Side-chain swaps in a minibinder against a Weeksellaceae antirestriction protein

Target antirestriction protein: MTKLLNCLDTICIYVGTYKKYNEGSLFGKWLNLSDYSDYNELFEAMKELHQDEEDPEFMFQDYECSSFISSFGLISESYISNDIYDIIAQISDSSYDIEIIESFIDASE

Starting binder: VKKKKKRKKLSEKEMKALAKRLKRGIKKASKKLGGKPLSKKEIKALMKIRFLKNGYDYGIEVIDKLEYYIKRVA

Here is the predicted structure of the unmutated complex.
């Protein structure tokens, strides 16, 4: 629990939309993943932020995270894994250093 | 154990091939841990992380079968 919270405390994303960006607007907001219980809560917060758009296409114009989040492909400019909270929980529960997990994934392709 | 996410069904041949790749990964992890063998629980945990990262939600039957094959593939 404590280790999971510490990992989430380092993850924040700046949530805009491609529509607003293409129109020249940088409207968005920094959201901390630790403020939400799961992906669904995060997703609803993003929808509320851009509620003027019926079907927003989110753009994560900037983000801060541990390097493994990026190397695992969990967050990018146009993508955040729906399973990100579960993946972080599994990693935290494993008690393995991230280097061990990365070595396993890389070697198993 | 019911799958919610869309994924391909694994044939026996595909499971054995995947087990070979997973075994390679397990040997690498064991080496980084000083040669310590990994338990059944540890192997399953690593597989779960790998599959979730790739967007797969394989059920416990598939996970158990892959762990079984990991011990028996060359």
């Amino acid at each position: 629990m404590t280790k999971l919270l510490n990992c989430l405390d380092t993850i924040c994303i700046y949530v805009g939309t491609y529509k607003k960006y293409n129109e020249g607007s940088l409207f968005g907001k920094w959201l901390n993943l630790s403020d939400y219980s799961d992906y669904n809560e995060l997703f609803e917060a993003m929808k509320e932020l851009h509620q003027d758009e019926e079907d927003p296409e989110f753009m994560f114009q900037d983000y801060e995270c541990s390097s493994f989040i990026s190397s695992f492909g969990l967050i990018s400019e146009s993508y955040i894994s729906n399973d990100i909270y579960d993946i972080i929980a599994q990693i935290s529960d494993s008690s393995y250093d991230i280097e061990i997990i990365e070595s396993f994934i890389d070697a198993s392709e | 154990v019911k799958k919610k996410k869309k994924r391909k069904k694994l044939s026996e041949k595909e499971m054995k091939a995947l087990a070979k790749r997973l075994k390679r990964g397990i040997k690498k992890a064991s080496k980084k841990l000083g040669g310590k063998p990994l338990s059944k629980k540890e192997i399953k945990a690593l597989m779960k992380i790998r599959f979730l990262k790739n967007g797969y939600d394989y059920g416990i039957e598939v996970i158990d079968k892959l762990e079984y094959y990991i011990k028996r593939v060359a």

All structures and binding effects here are computed predictions, not measurements.

1. Binder L22 rests against target F104, and binder K53 against target F72 and I105. Does the L22F, K53E variant bind better or worse than the incumbent, here the starting design? Prediction: Worse; binding drops. No reliable bound arrangement emerges. Crowding by phenylalanine or a carboxylate beside nonpolar residues could each be responsible.

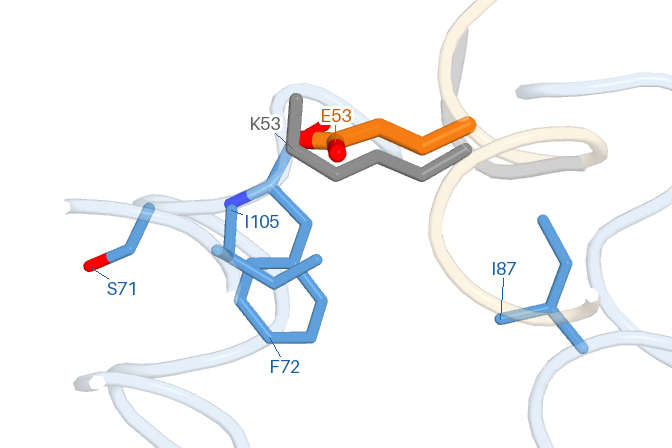
K53E near target S71, F72, I87 and I105, with the old side chain gray, the new one orange and target residues blue. In every panel, a dashed line is a polar contact in that particular model; the description keeps to bonds found in a majority of the models.

2. Binder A29 grazes target I100 and F104, while binder L52 meets target I87. True or false: A29S with L52M strengthens binding. Prediction: False; binding gets weaker. The binder's placement becomes uncertain. Serine may suit its oily neighbors poorly, though methionine could also contribute.

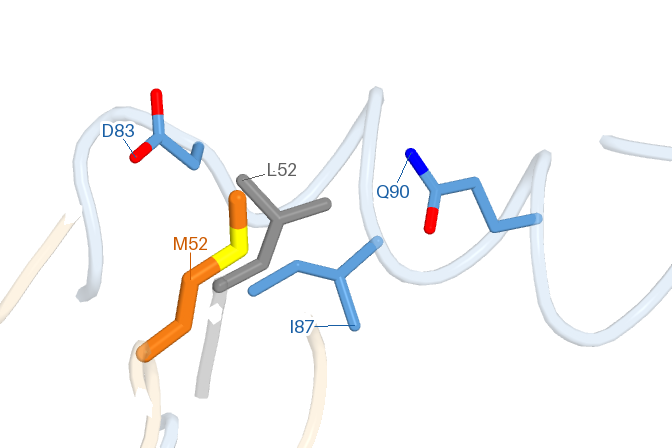
L52M near target D83, I87 and Q90.

3. Binder R24 hydrogen-bonds to the target's A107 backbone, binder E42 to target Y96, and binder I49 sits against target Q90, I91 and I101. Is binding impaired by R24P, E42S and I49E? Prediction: Yes, severely. No dependable complex forms in the model. Proline probably disturbs the binder's first helix, and glutamate brings charge to a largely hydrophobic patch.

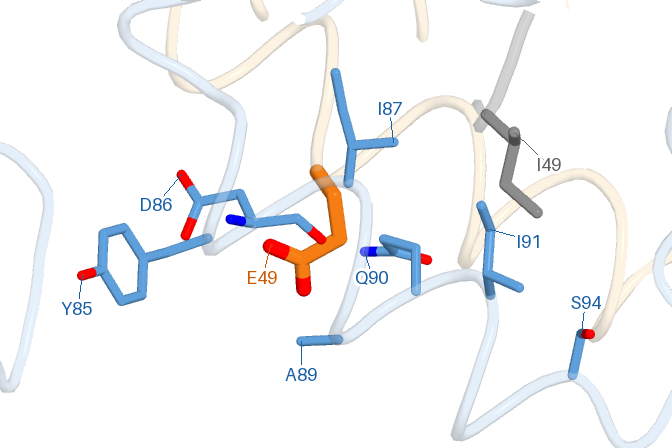
I49E, overlaid on the incumbent's pose, with target Y85, D86, I87, A89, Q90, I91 and S94.

4. Binder K5 forms a salt bridge with target D83, binder L38 brushes target Y96, and binder L52 meets target I87. Does the K5E, L38S, L52T variant lose or gain affinity? Prediction: It loses a great deal. Its contacts cannot be assigned reliably. Repulsion from target D83 and the removal of two leucines are plausible causes.

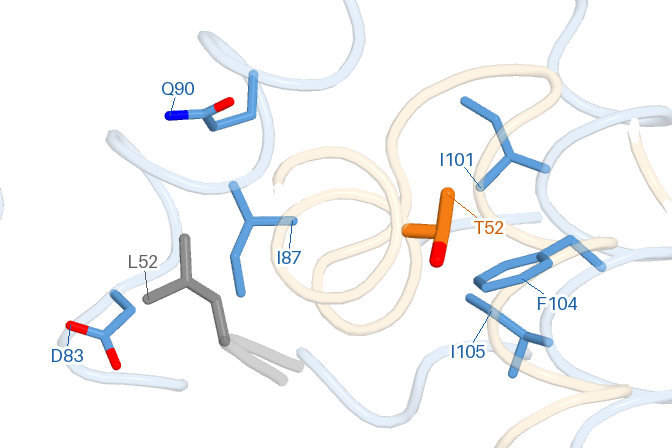
L52T, overlaid on the incumbent's pose, with target D83, I87, Q90, I101, F104 and I105.

5. Binder K28 lies against target S103 and A107, while binder N54 has no lasting contact. Would the K28A, N54R variant be preferred for engaging the target? Prediction: No; neither binds better, so the incumbent stays. Alanine only skims the same partners, arginine grazes target E109, and binder K5 loses its salt bridge. The long lysine at binder position 28 seems dispensable.

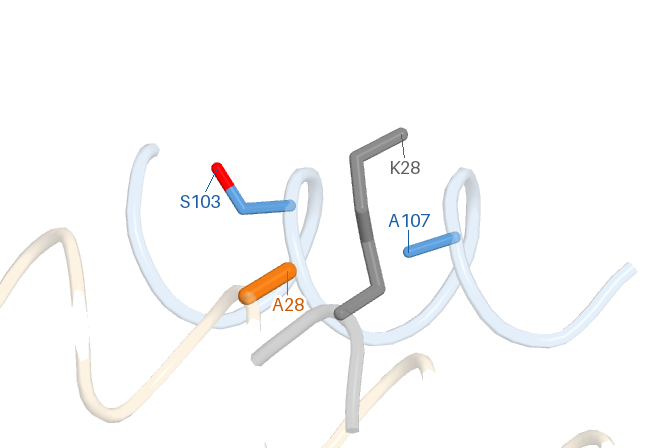
K28A beside target S103 and A107.

6. In the binder's second helix, L46 nestles against target Y96, I101 and F104, and binder K48 touches target Q90. Is this a worse binder after L46D and K48L? Prediction: Yes, it binds worse. The bound geometry is unclear, but burying aspartate among hydrophobic side chains is likely costly.

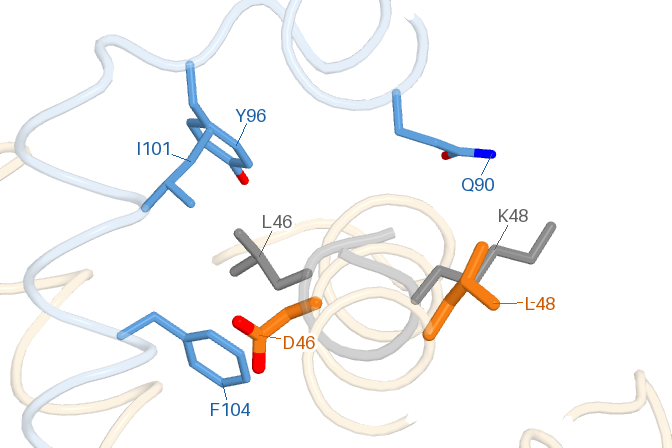
L46D and K48L, overlaid on the incumbent's pose, with target Q90, Y96, I101 and F104.

7. Binder R21 touches target S108, and binder L52 touches target I87. Does the R21V, L52S variant bind better or worse? Prediction: Neither; it is about the same, and the incumbent stays. Valine keeps the contact, and serine hydrogen-bonds to the target's G73 backbone. Binder K48 replaces K5 in pairing with target D83, while binder I49 leaves target Q90 and I91. Gains may offset losses in a rearranged interface.

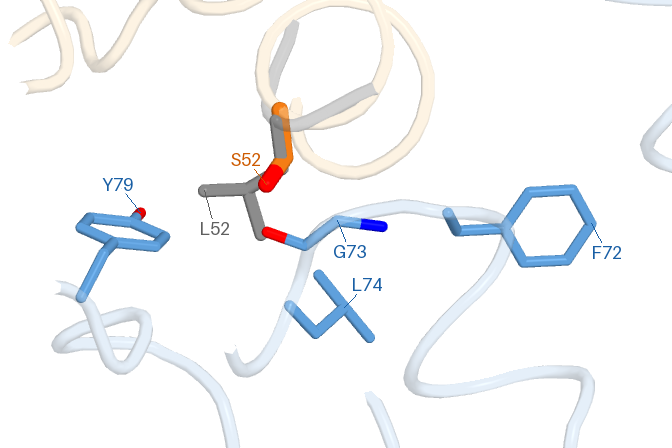
L52S, with the old binder overlaid on the new pose, near target F72, G73, L74 and Y79.

8. Binder L46 contacts target Y96, I101 and F104, and binder K48 contacts target Q90. True or false: L46F with K48G strengthens binding. Prediction: False; binding weakens. No trustworthy placement is found. Glycine may loosen the second helix, so the aromatic ring cannot be singled out.

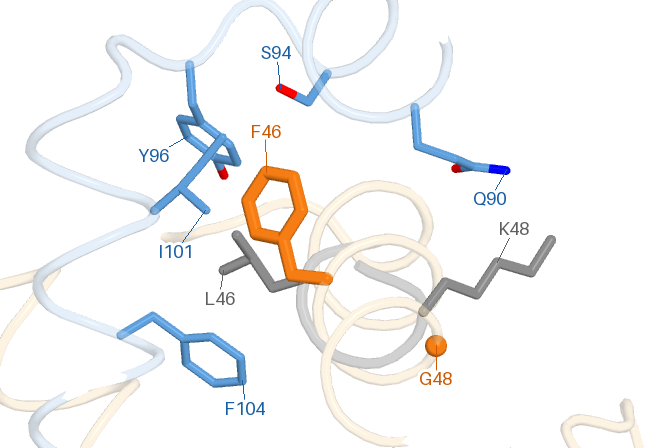
L46F and K48G, overlaid on the incumbent's pose, with target Q90, S94, Y96, I101 and F104.

9. Binder loop residues K2 and S39 have no consistent target partners. Is binding impaired by K2S and S39P? Prediction: Not at all; it is enhanced, and this variant becomes the incumbent. Serine stays free, proline brushes target Y96, and binder E42 moves its hydrogen bond from target Y96 to S95. These contacts explain little, though proline might steady the loop before the second helix.

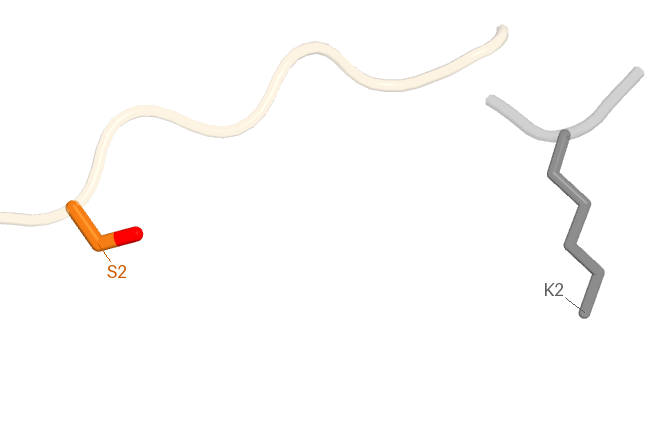
K2S, with the old binder overlaid on the new pose and no target residue near enough to draw.

10. Binder K6 lacks a steady partner, and binder R21 now only skims target A107, S108 and E109. Does the K6P, R21K variant lose or gain affinity? Prediction: It gains affinity, and both swaps are kept. The new lysine settles against target S108, and binder K4 forms salt bridges with target D83 and D86. Proline makes no lasting contact but may orient the basic tail toward those acids.

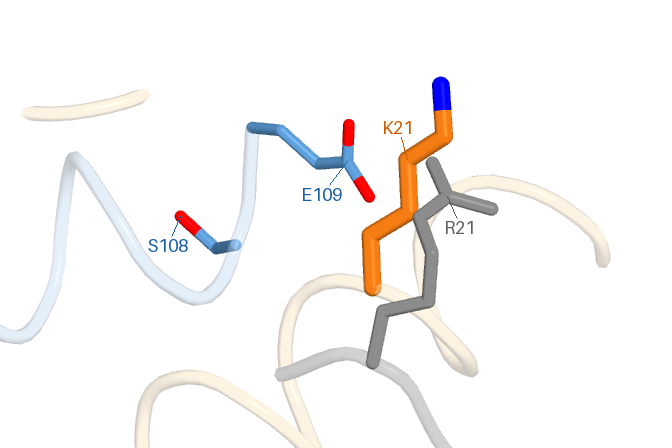
R21K beside target S108 and E109.

11. In the binder's first helix, I26 leans on target F104, and binder A29 grazes target I100 and F104. Would the I26T, A29L variant be preferred? Prediction: No, the incumbent binds better. Both new residues touch target F104, and leucine also meets target I100, but binder K21, K28 and K32 each lose a packing contact. Leucine may wedge the helix outward, while threonine offers less nonpolar surface.

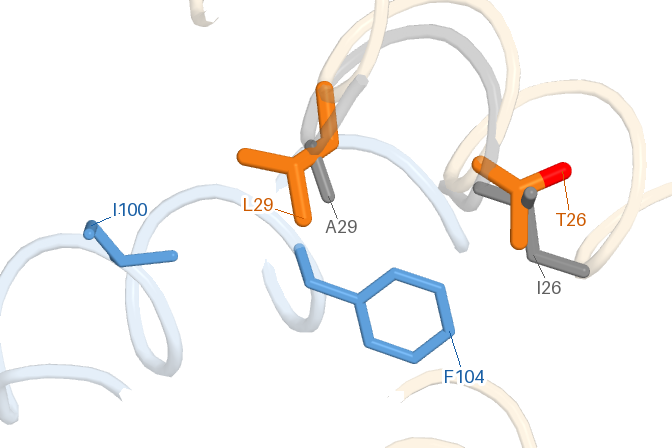
A29L and I26T against target I100 and F104.

12. Binder R7 forms salt bridges with target D83 and D86, and binder R24 hydrogen-bonds to the target's A107 backbone. Is this a worse binder after R7H and R24H? Prediction: Yes, it binds worse. Binder H24 keeps the hydrogen bond, but H7 loses both bridges, probably because histidine is shorter and mostly uncharged.

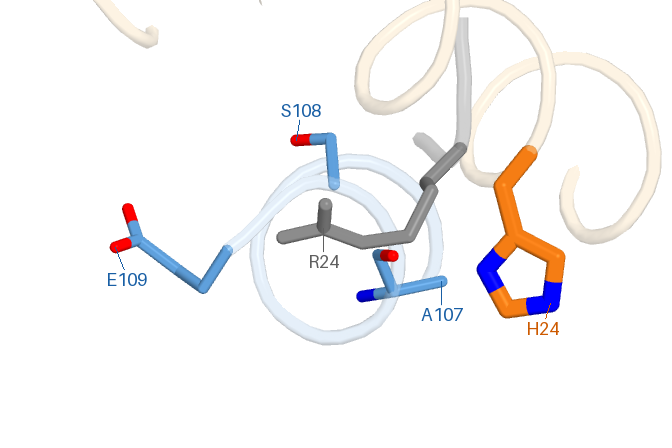
R24H near target A107, S108 and E109.

13. Binder K28 touches target S103 and A107, binder L33 target Y96 and I100, and binder K53 target F72 and I105. Does the K28A, L33N, K53I variant bind better or worse? Prediction: Better; binding improves, and all three swaps carry forward. Alanine retains target S103, asparagine retains target I100, and isoleucine adds target I87 to lysine's partners. Binder A29 also closes onto target F104. Isoleucine plausibly suits its hydrophobic surroundings, though its effect is not isolated.

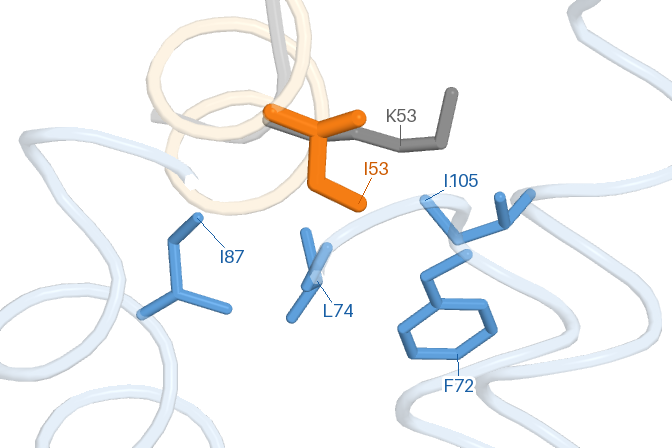
K53I among target F72, L74, I87 and I105.

14. Binder A28 touches target S103. Binder R50 lies along target F104 and I105, hydrogen-bonding to target S108 and the I105 backbone. True or false: A28Q with R50M strengthens binding. Prediction: False; binding gets weaker. Glutamine shifts to target A107, and methionine keeps only packing against target I105. Losing arginine's hydrogen bonds is a likely cost.

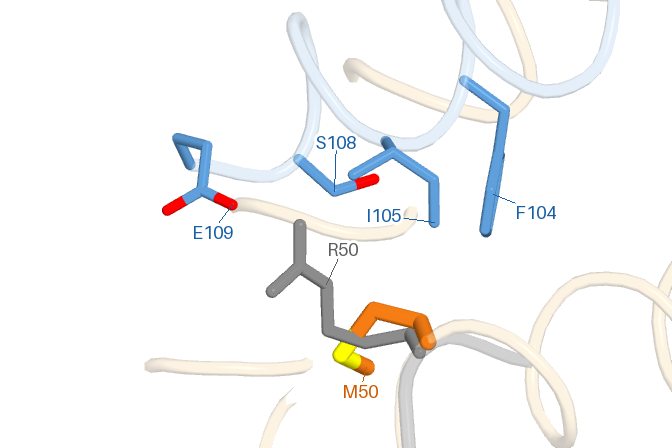
R50M near target F104, I105, S108 and E109.

15. Binder K21 rests on target S108 and E109, and binder P39 brushes target Y96. Is binding impaired by K21N and P39E? Prediction: No, it is about the same, and the incumbent stays. Asparagine keeps both partners, and glutamate's backbone hydrogen-bonds to target Y96. The binder's tail loses contacts with target Y39, F60 and I80, perhaps canceling any gain.

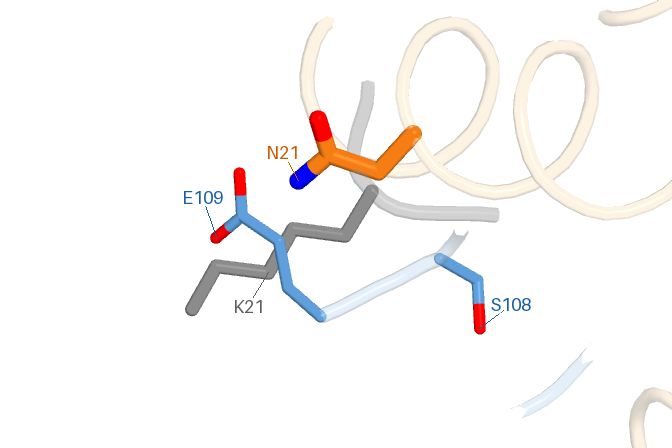
K21N beside target S108 and E109.

16. Binder K3 touches target F43, while binder R50 engages target F104, I105 and S108. Does the K3I, R50S variant lose or gain affinity? Prediction: It loses affinity. Isoleucine only skims target N40, F43 and N82, and serine scarcely reaches target F104 and I105. Arginine's hydrogen bonds vanish again, suggesting that its reach and polar tip matter.

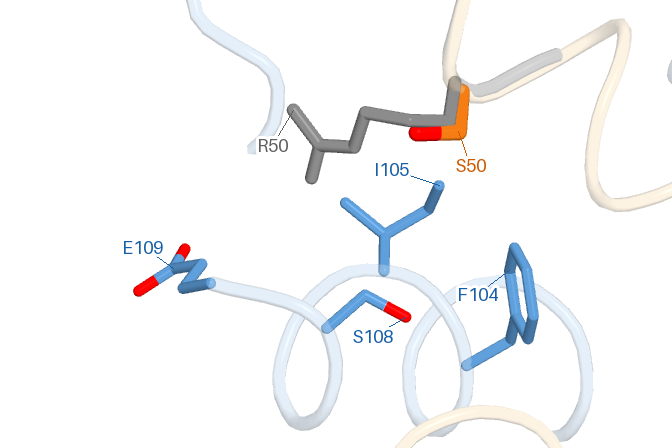
R50S near target F104, I105, S108 and E109.

17. Binder K4 touches target Y39 and N82 and pairs with target D83 and D86. Binder L46 meets target I101 and F104. Would the K4R, L46Y variant be preferred? Prediction: Yes, it binds better and becomes the incumbent. Arginine trades the bridge to target D86 for a hydrogen bond to the target's N82 backbone, and tyrosine adds target I100 to leucine's partners. Either the new hydrogen bond or the ring's broader coverage could help.

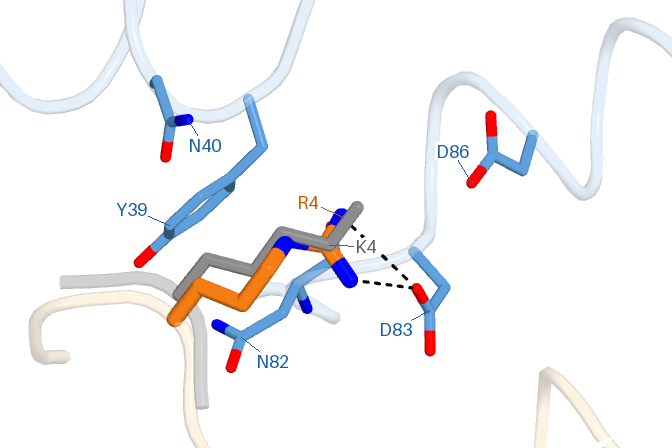
K4R among target Y39, N40, N82, D83 and D86.

The best design carries K2S, K4R, K6P, R21K, K28A, L33N, S39P, L46Y and K53I, and is predicted to bind far better than the start: VSKRKPRKKLSEKEMKALAKKLKRGIKAASKKNGGKPLPKKEIKAYMKIRFLINGYDYGIEVIDKLEYYIKRVA

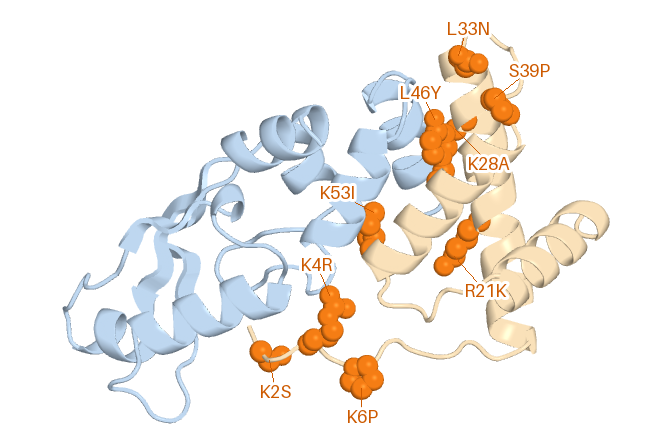
The final complex, with the target pale blue, the binder pale orange and side chains that differ from the start as orange spheres.

The predictions favor a binder that covers the target's hydrophobic F72, I87, I91, I100, I101, F104 and I105 with nonpolar or aromatic side chains, here binder L22, Y46, I49 and I53, with a small alanine at 29. They also favor arginine at binder position 50, hydrogen-bonding to target I105 and S108, and a basic tail whose R4 and R7 face target D83 and D86. Prolines at binder loop positions 6 and 39 accompany predicted gains, while positions 21, 28 and 52 tolerate some variety.

Predicted losses argue against acids at binder positions 5, 46, 49 and 53, proline or glycine within the helices, and replacing binder R7 or R50. Because every variant combines swaps, each of these preferences is an inference.